# An antibody Fv against phosphoribosylpyrophosphate synthetase

The target is phosphoribosylpyrophosphate synthetase from *Owenweeksia hongkongensis*, possibly just one domain of it.

Target sequence: MDNQYGTLSEATNALQKKGYELDFTFKPEAIVCKAINKTYEPEDFHIDEFHRFEGMSNPDDMSVVYAVTTIDGNKGMLIDAYGAYSSLSQKMAQKIRMH

Starting antibody, VH and VL, each numbered sequentially from its first residue: VH: EVQLVESGGGLVQPGGSLRLSCEASEITISKYYMNWVRQAPGKGLEWVSIILDTGNTYYADSVKGRFTISRDNSKNTMYLQMNSLRAEDTAVYYCARGTPYIPFDFWGQGTLVTVSS VL: QSVLTQPPSVSAAPGQKVTISCSGSSSNIGLMFPSWYQQLPGTAPKLLIYDGDDRASGIPDRFSGSKSGTSATLGITGLQTGDEADYYCGTVDVDRVQWVFGGGTKLTVL

Predicted structure:
């Protein structure tokens, strides 16, 4: 997806209105939602859309929000504001890059 | 045990330059996020700069254009080159390690930079 | 002015409980889980809490963290005189793509 929003915060507001209300965080081999105490491996979720934004100082530094749906039907957002990809497992990195 | 040791602080006049060093032991700094954080006397913490494991760098707006973070992997040492120093840059400068998952999980003891006539 | 707002000071007696607040915005605490740092007098800061509520190694369970909306809270129970320190919250601001700290809170144990 091309970036249609001025800021990452504007994109997250729009995604919340589309039903992506949970907050996911990265782990090296999975994503976690603390609010529902669930962990999802790469096979257990998919990325429906994403929005990328250039960093203020360096155009190679991108912040990204991913809209995620899990196999059990939970919808939420996964944010990479600061280069989490460098420490992801191979499966996680491939999952994120395929989009 | 992991240690981070800062050095290179001192007294300098406004407009001058200093280079700070942070030498690490028991870790390989190129595998981590390495930060500079400063604290003016009697004030709070202010993030200054980071170098990622990828080599990408970021700076606080207050130092952008004047400070440069770098590392020498063969010496396991991070640097902060500080140019065009101002009185507002007077602070204890800490180096600190992090990862994307656990920020600032290890800190050095700091080195004092005083910018004064 | 700090991007994250903390009360300048709090105080309580030994054995009691205290909370320290950290108010942010939708671009930081609203989207990212914060961390908390303790700075004892004359020392470097130390990580207490990361990822909102996870304790760092060696931190006793009388230290706790939580977040609600755009605010975060550090809780300390069973106060000891050794807890007298400055406490800082911190997180990433996703629109700035920069780390931000709160202004700090001085805890006095009377």
């Amino acid at each position: 997806m091309d970036n249609q929003y001025g800021t990452l915060s504007e994109a997250t507001n729009a995604l919340q209105k589309k039903g992506y209300e949970l907050d996911f965080t990265f782990k090296p081999e999975a994503i976690v939602c603390k609010a529902i105490n669930k962990t999802y491996e790469p096979e257990d979720f998919h990325i429906d859309e994403f929005h990328r934004f250039e960093g203020m100082s360096n155009p190679d530094d991108m912040s990204v929000v991913y809209a995620v749906t899990t196999i059990d039907g939970n919808k939420g957002m996964l944010i990479d504001a600061y280069g989490a990809y460098s420490s992801l497992s191979q499966k996680m990195a491939q999952k994120i890059r395929m989009h | 045990e992991v240690q981070l040791v800062e050095s290179g602080g001192g007294l300098v006049q406004p407009g001058g330059s200093l280079r700070l060093s942070c030498e690490a032991s028991e870790i390989t700094i190129s595998k981590y996020y390495m930060n500079w954080v400063r604290q003016a006397p009697g004030k709070g913490l202010e993030w200054v700069s980071i170098i990622l494991d990828t080599g990408n760098t970021y700076y606080a707006d207050s130092v952008k254009g004047r400070f440069t973070i770098s590392r020498d992997n063969s010496k396991n040492t991070m640097y902060l080159q500080m140019n065009s120093l101002r009185a507002e840059d007077t602070a204890v400068y800490y180096c600190a390690r992090g990862t994307p998952y656990i920020p600032f999980d290890f800190w050095g003891q700091g080195t004092l930079v005083t910018v004064s006539s | 002015q700090s991007v994250l707002t903390q009360p300048p000071s709090v105080s309580a007696a030994p054995g009691q409980k205290v909370t320290i607040s950290c108010s942010g915005s939708s671009s930081n605490i609203g989207l990212m889980f914060p961390s908390w740092y303790q700075q004892l007098p004359g020392t470097a800061p130390k990580l207490l809490i990361y990822d909102g509520d996870d304790r760092a190694s060696g931190i006793p369970d009388r230290f706790s963290g939580s977040k609600s909306g755009t605010s975060a809270t550090l809780g300390i129970t069973g106060l000891q005189t050794g807890d007298e320190a400055d406490y800082y919250c911190g997180t990433v601001d996703v629109d700035r793509v920069q780390w931000v700290f709160g202004g700090g809170t001085k805890l006095t144990v009377l």

Every structure and every effect on binding described here is a plausible estimate from a computer model; nothing has been measured.

## VL CDR1 and CDR3, then VH CDR3

In VL, Phe33 packs on the target's Thr25 and Lys34, and Val97 packs on its Tyr82. In what direction, if any, would glutamate in place of VL Phe33 together with tyrosine in place of VL Val97 move predicted binding? Downward, so the starting design remains the parent. Glu33 finds no steady partner on the target, while Tyr97 leaves Tyr82 and packs on Glu54, Gly55 and Ser63 instead. Losing the aromatic packing at position 33 probably hurts, but the round cannot separate the two substitutions.

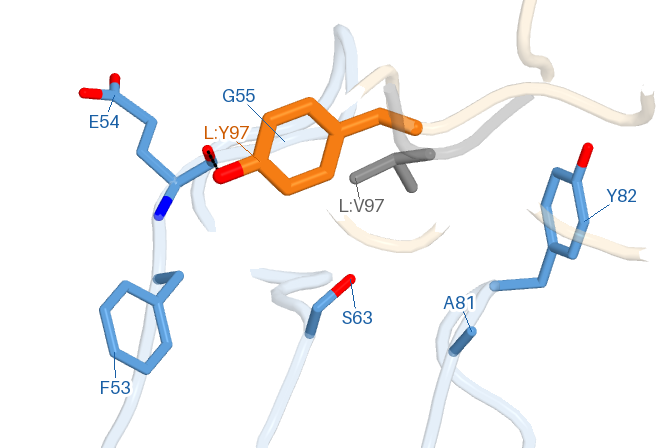
Tyrosine in place of VL Val97, near the target's Glu54, Gly55, Ser63 and Tyr82; the old side chain is gray, the new one orange and the target's residues blue. These views use one predicted model apiece and draw its polar contacts as dashes; the text follows the consensus of the predictions, so the two can differ.

VH Tyr101 packs on the target's Phe26, Lys27, Pro28 and Ser87. In terms of predicted binding, is phenylalanine in place of VH Tyr101 an improvement or a regression over the parent? An improvement, and it becomes the new parent. Phe101 keeps all four contacts and adds Leu88. In VL, Asp54 gains a salt bridge with Lys27 as Asp51 loses one with Lys34. The likely reason is that a ring without a hydroxyl suits this largely greasy patch better.

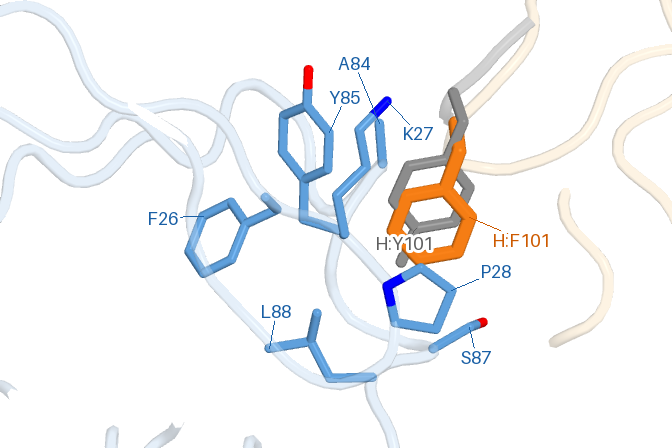
Phenylalanine in place of VH Tyr101, with the target's Phe26, Lys27, Pro28, Ser87 and Leu88.

The next round makes four substitutions: in VH, arginine in place of Tyr58 and lysine in place of Pro100; in VL, tyrosine in place of Phe33 and leucine in place of Val97. In the parent, Tyr58 packs on the target's Asp61 and Tyr82, Pro100 on Ala84 and Ser87, Phe33 on Asp23, Thr25 and Lys34, and Val97 on Tyr82. Is the combination an upgrade or a downgrade for predicted binding? An upgrade, and all four are carried forward. Arg58 keeps its packing, adds a salt bridge with Asp61 and hydrogen-bonds to the backbone of Ala81. Lys100 forms a salt bridge with Asp80, hydrogen-bonds to the backbone of Ala84, and packs on Phe26 and Leu88. Tyr33 stays on Thr25 and Lys34, while Leu97 only grazes Ser63. Two new positive charges meeting target acids may well explain the gain, though the credit belongs to the set.

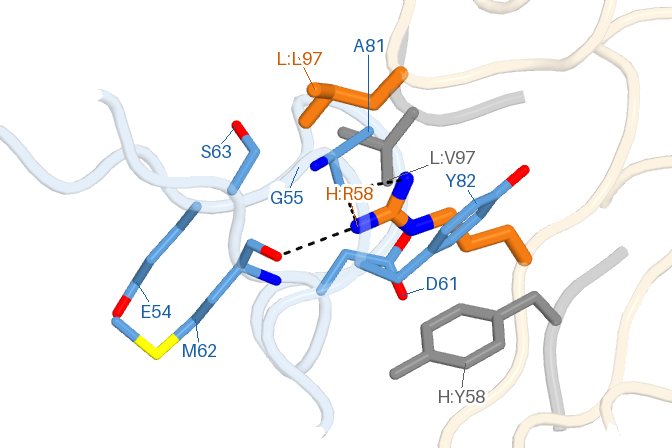
Arginine in place of VH Tyr58 and leucine in place of VL Val97, with the target's Asp61, Ser63, Ala81 and Tyr82.

## VH CDR2 and its neighbors

VH Asn56 makes only slight contact with the target's Asp60. With glycine in place of VH Asn56, how does the binder compare with the parent in predicted binding? It binds comparably, and the parent stays as it was. Gly56 lightly touches Ser57, Asn58 and Asp61. Nearby, VH Arg58 trades its salt bridge with Asp61 for a hydrogen bond to that residue's backbone. Asn56 seems to have had little to lose here.

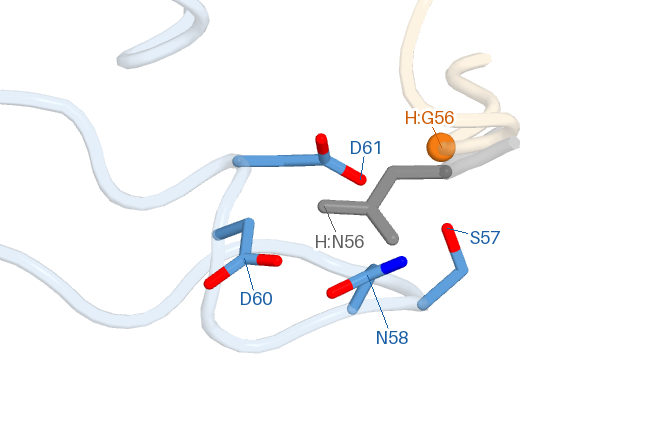
Glycine in place of VH Asn56, with the target's Ser57, Asn58, Asp60 and Asp61.

Four VH positions now change together: tyrosine in place of Asp53, tyrosine in place of Asn56, tryptophan in place of Arg58, and tyrosine in place of Phe101. Asp53 hydrogen-bonds to the target's Ser86, Asn56 grazes Asp60, Arg58 has its salt bridge with Asp61, and Phe101 fills the patch from Phe26 to Leu88. Gain, loss or no change in predicted binding? A large loss; none is kept. Tyr53 actually adds contacts, packing on Ala84 and Ser86 and hydrogen-bonding to Ser86 and to the backbone of Tyr85, and Tyr56 packs on Asn58 and Asp61. But Trp58 offers packing alone, and Tyr101 loses Leu88. The missing positive charge opposite Asp61 is a plausible culprit, not a proven one.

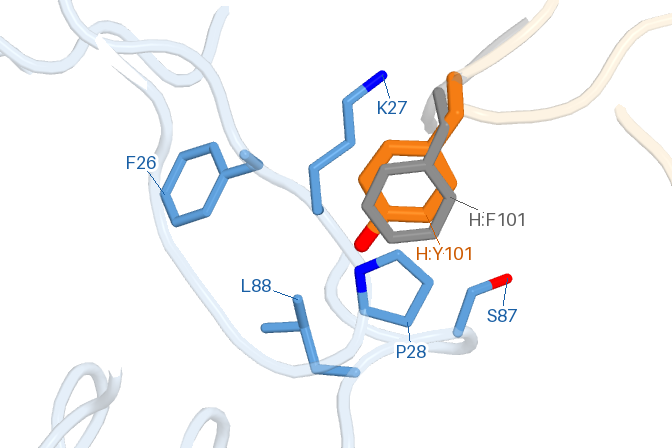
Tyrosine in place of VH Phe101, with the target's Phe26, Lys27, Pro28, Ser87 and Leu88.

VH Leu52 packs on the target's Tyr82. Would isoleucine in place of VH Leu52 be considered an affinity-maturing change? Yes, the prediction is that it matures affinity, and it joins the parent. Ile52 packs on the same Tyr82, so its own contact does not explain the result. Contacts shift elsewhere: in VL, Tyr33 now packs on Asp23, Lys67 forms a salt bridge with Asp23, and Val94 packs on Ile79, while VH Tyr33 lets go of Ala84.

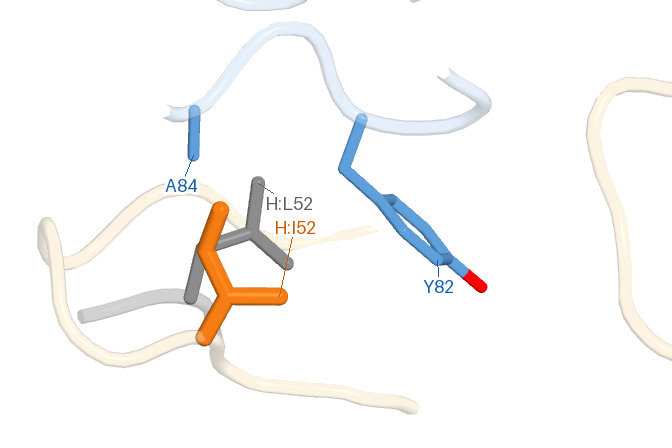
Isoleucine in place of VH Leu52, with the target's Tyr82 and Ala84.

## VL CDR2 and CDR3, then VH CDR1

VL Gly52 has no steady contact with the target, whereas VL Asp95 packs on Thr7 and hydrogen-bonds to Ser9, both to its side chain and to its backbone. In what direction, if any, would serine in place of VL Gly52 plus alanine in place of VL Asp95 move predicted binding? Upward, and both enter the parent. Ser52 still touches nothing steadily, and Ala95 merely brushes Ser9. VL Tyr33 gains a hydrogen bond to the backbone of Lys34, but the contacts do not really explain why giving up those at Asp95 should help.

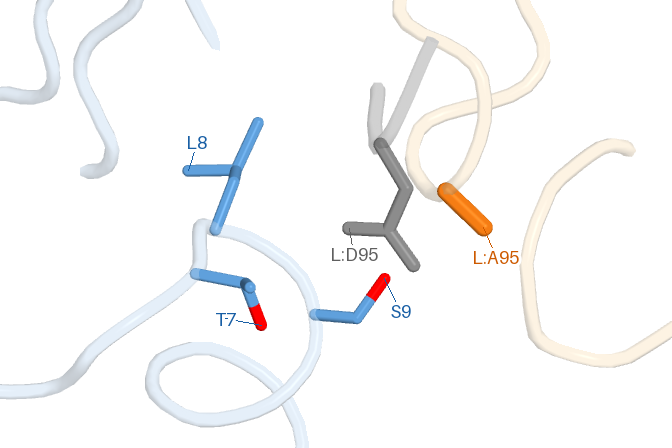
Alanine in place of VL Asp95, with the target's Thr7, Leu8 and Ser9.

VH Tyr33 packs on the target's Tyr82. Is lysine in place of VH Tyr33 an improvement or a regression in predicted binding? A severe regression, so Tyr33 stays. Lys33 hardly reaches Tyr82. Being a lone substitution, it points to position 33 itself: a flexible, charged chain is probably a poor stand-in for an aromatic ring against another ring.

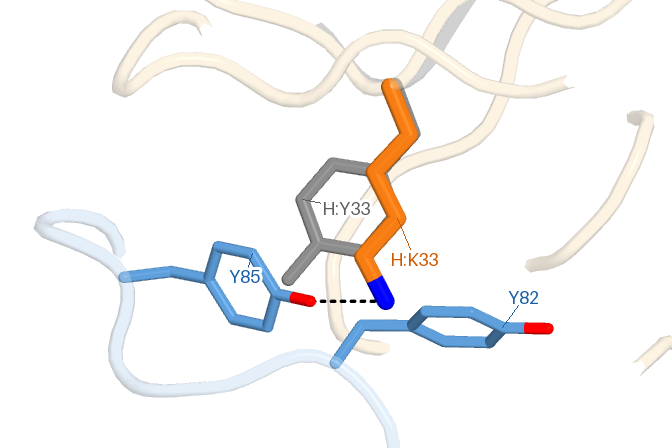
Lysine in place of VH Tyr33, with the target's Tyr82 and Tyr85.

## VH CDR2 and CDR3 with VL CDR2

This round puts tyrosine in place of VH Arg58, glycine in place of VH Phe101, asparagine in place of VL Asp51 and leucine in place of VL Val92. Arg58 holds Asp61 by a salt bridge, hydrogen-bonds to the backbones of Met62 and Ala81, and packs on Tyr82. Phe101 packs on the Phe26 to Leu88 patch, Asp51 forms a salt bridge with Lys27, and Val92 grazes Ala81. For predicted binding, upgrade or downgrade? A steep downgrade, and the parent is unchanged. Tyr58 packs on Asp61 and Tyr82, Gly101 only skims Phe26, Asn51 hydrogen-bonds to Thr25, and Leu92 packs on Ala81. Both charge and aromatic bulk are lost, so the damage probably has more than one source.

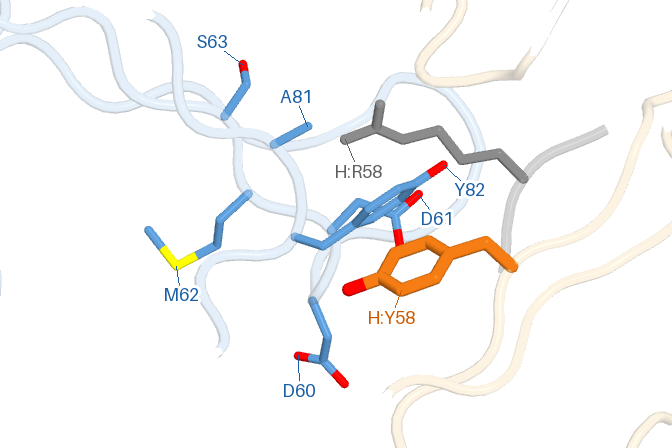
Tyrosine in place of VH Arg58, with the target's Asp61, Met62, Ala81 and Tyr82.

VH Asp53 hydrogen-bonds to the target's Ser86, and VL Asp51 forms a salt bridge with Lys27. Following leucine in place of VH Asp53 and glutamine in place of VL Asp51, how does the binder compare with the parent? It is predicted to bind much worse, and neither is kept. Leu53 has only a faint touch on Ser86. Gln51 hydrogen-bonds to Lys27 and to the backbone of Phe26, but carries no charge. Removing two acids at once likely costs polar pairing, in shares that cannot be told apart.

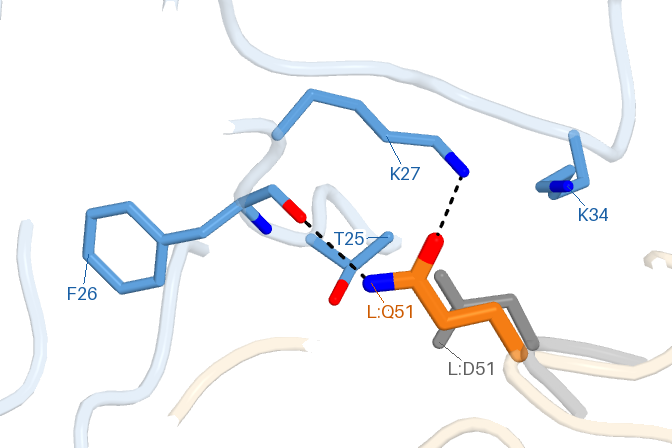
Glutamine in place of VL Asp51, with the target's Thr25, Phe26, Lys27 and Lys34.

Next come phenylalanine in place of VH Tyr33, histidine in place of VH Asn56, glutamate in place of VL Asp53 and glycine in place of VL Asp54. Tyr33 packs on the target's Tyr82; Asn56 now packs on Asp60 and hydrogen-bonds to its backbone; Asp53 forms a salt bridge with Lys34, and Asp54 with both Lys27 and Lys34. Gain, loss or no change in predicted binding? A heavy loss, and the parent stands. Phe33 packs on Tyr82 and Ala84, and His56 packs on Asp60 without the hydrogen bond. Glu53 packs on Lys34 but forms no salt bridge, and Gly54 reaches nothing. The weakened charge pairing with the lysines is the likeliest cause.

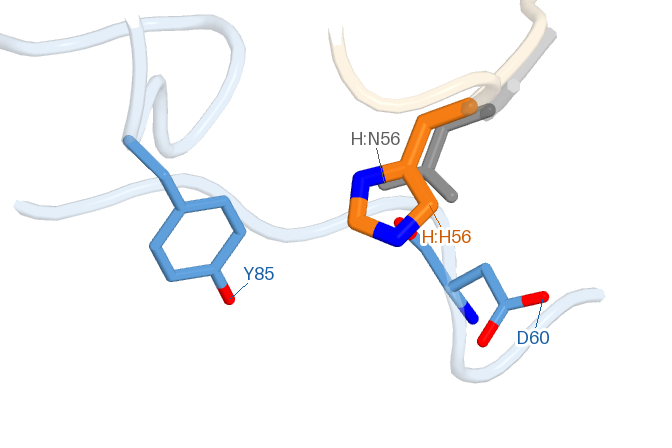
Histidine in place of VH Asn56, with the target's Asp60 and Tyr85.

## VL framework and CDR1, and back to VH CDR2

VL Tyr50, a framework residue, lightly touches the target's Lys27. Would isoleucine in place of VL Tyr50 be considered an affinity-maturing change? No, the prediction is that it erodes affinity, and Tyr50 stays. Ile50 has no steady contact with the target. So slight a lost touch hardly accounts for the drop.

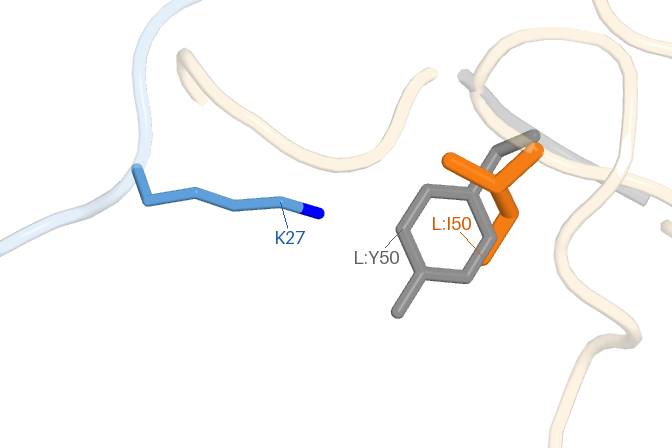
Isoleucine in place of VL Tyr50, with the target's Lys27.

VL Tyr33 packs on the target's Asp23, Thr25 and Lys34 and hydrogen-bonds to the backbones of Asp23 and Lys34; VL Asp51 has its salt bridge with Lys27. In what direction, if any, would phenylalanine in place of VL Tyr33 with asparagine in place of VL Asp51 move predicted binding? Sharply downward, and the parent holds. Phe33 still packs well, adding Phe24, but has no hydrogen bonds; Asn51 hydrogen-bonds to Thr25 without a salt bridge. Lost polar contacts are a fair suspicion, though the modelled binder also shifts on the target, which blurs the comparison.

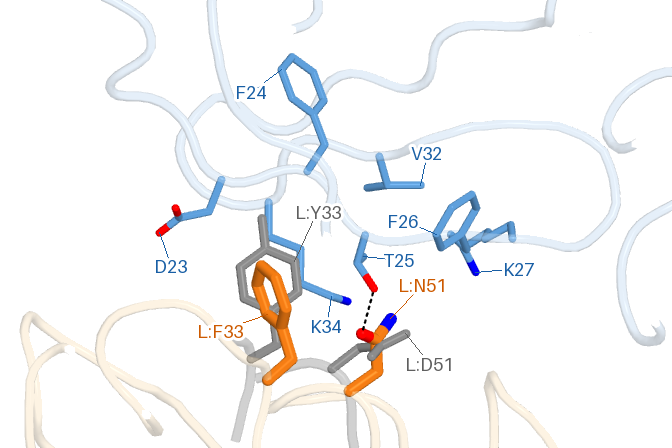
Phenylalanine in place of VL Tyr33 and asparagine in place of VL Asp51, with the target's Asp23, Thr25, Lys27 and Lys34.

VH Arg58 still has its salt bridge with Asp61, its hydrogen bonds to the backbones of Met62 and Ala81, and its packing on Tyr82. In predicted binding, is tyrosine in place of VH Arg58, this time alone, an improvement or a regression? A regression, so Arg58 stays. Tyr58 packs on Tyr82 and does nothing more. With no other substitution in play, the result supports a positive charge facing Asp61.

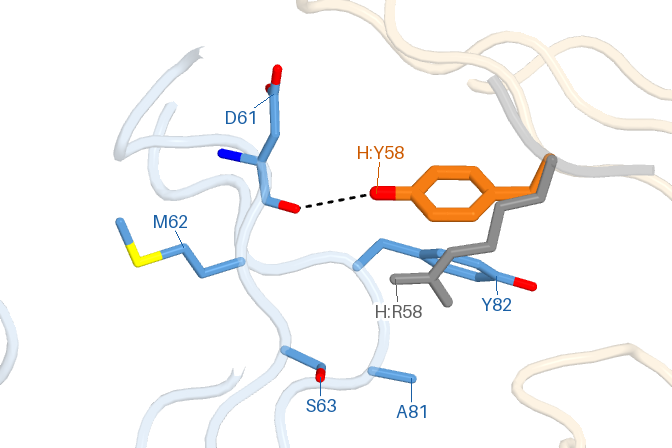
Tyrosine in place of VH Arg58, made alone, with the target's Asp61, Met62, Ala81 and Tyr82.

The same arginine changes again, with glutamate in place of VH Arg58, alongside three VL substitutions: glutamate in place of Tyr33, serine in place of Asp53 and glutamine in place of Asp54. In the parent, Tyr33 grips Asp23, Thr25 and Lys34, while Asp53 and Asp54 pair with the lysines. For predicted binding, upgrade or downgrade? A drastic downgrade, and the parent is kept. The model does not place this variant reliably, so there are no new contacts to interpret. Still, Glu58 would set like charge near Asp61, and two acids that faced lysines are gone.

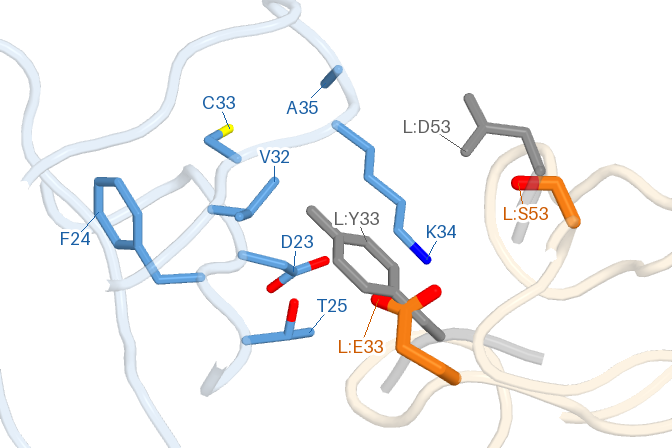
Glutamate in place of VL Tyr33 and serine in place of VL Asp53, with the target's Asp23, Thr25 and Lys34.

## The assembled interface

The best design overall is the parent that survives the last round. It differs from the start by Ile52, Arg58, Lys100 and Phe101 in VH, and by Tyr33, Ser52, Ala95 and Leu97 in VL. It is predicted to bind far better than the starting antibody.

Final antibody, VH and VL: VH: EVQLVESGGGLVQPGGSLRLSCEASEITISKYYMNWVRQAPGKGLEWVSIIIDTGNTRYADSVKGRFTISRDNSKNTMYLQMNSLRAEDTAVYYCARGTKFIPFDFWGQGTLVTVSS VL: QSVLTQPPSVSAAPGQKVTISCSGSSSNIGLMYPSWYQQLPGTAPKLLIYDSDDRASGIPDRFSGSKSGTSATLGITGLQTGDEADYYCGTVDVARLQWVFGGGTKLTVL

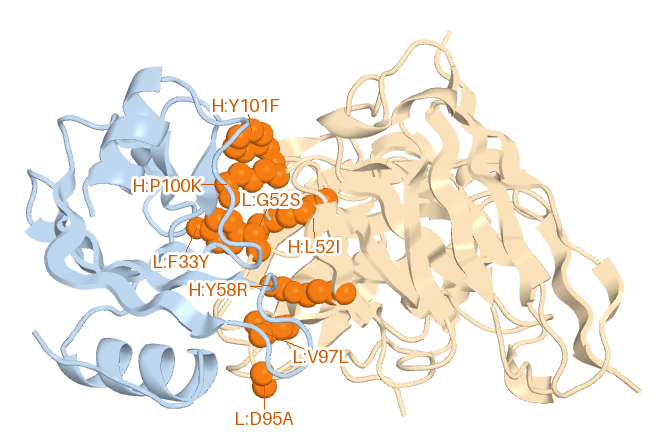
The whole final complex, with the target pale blue, the binder pale orange and the side chains that differ from the start as orange spheres.

## What this target wants from a binder

The predictions favor charge matched to charge around an aromatic, greasy center. In VH, position 58 wants arginine facing the target's Asp61; tyrosine alone is predicted to be worse. Lysine at 100 fits Asp80, though it was only tested within a winning set. Position 101 wants phenylalanine, which beats tyrosine when tested alone. Position 33 wants an aromatic rather than lysine, and 52 prefers isoleucine to leucine. Position 56 looks tolerant, since glycine was neutral in an earlier parent.

In VL, tyrosine suits position 33, where it combines packing with hydrogen bonds; glutamate appears only in losing sets. Aspartates at 51, 53 and 54 suit Lys27 and Lys34. Every replacement tried there fell in a losing combination, so their individual worth remains unsettled. Tyr50 is best left alone, and Asp95 seems dispensable.

What to avoid, on these predictions, is giving up the acids that face the lysines, putting an uncharged or acidic residue opposite Asp61, or trading an aromatic side chain in the center for a small or charged one. Extra contacts alone are no guarantee: some variants gained them and were still predicted to bind worse.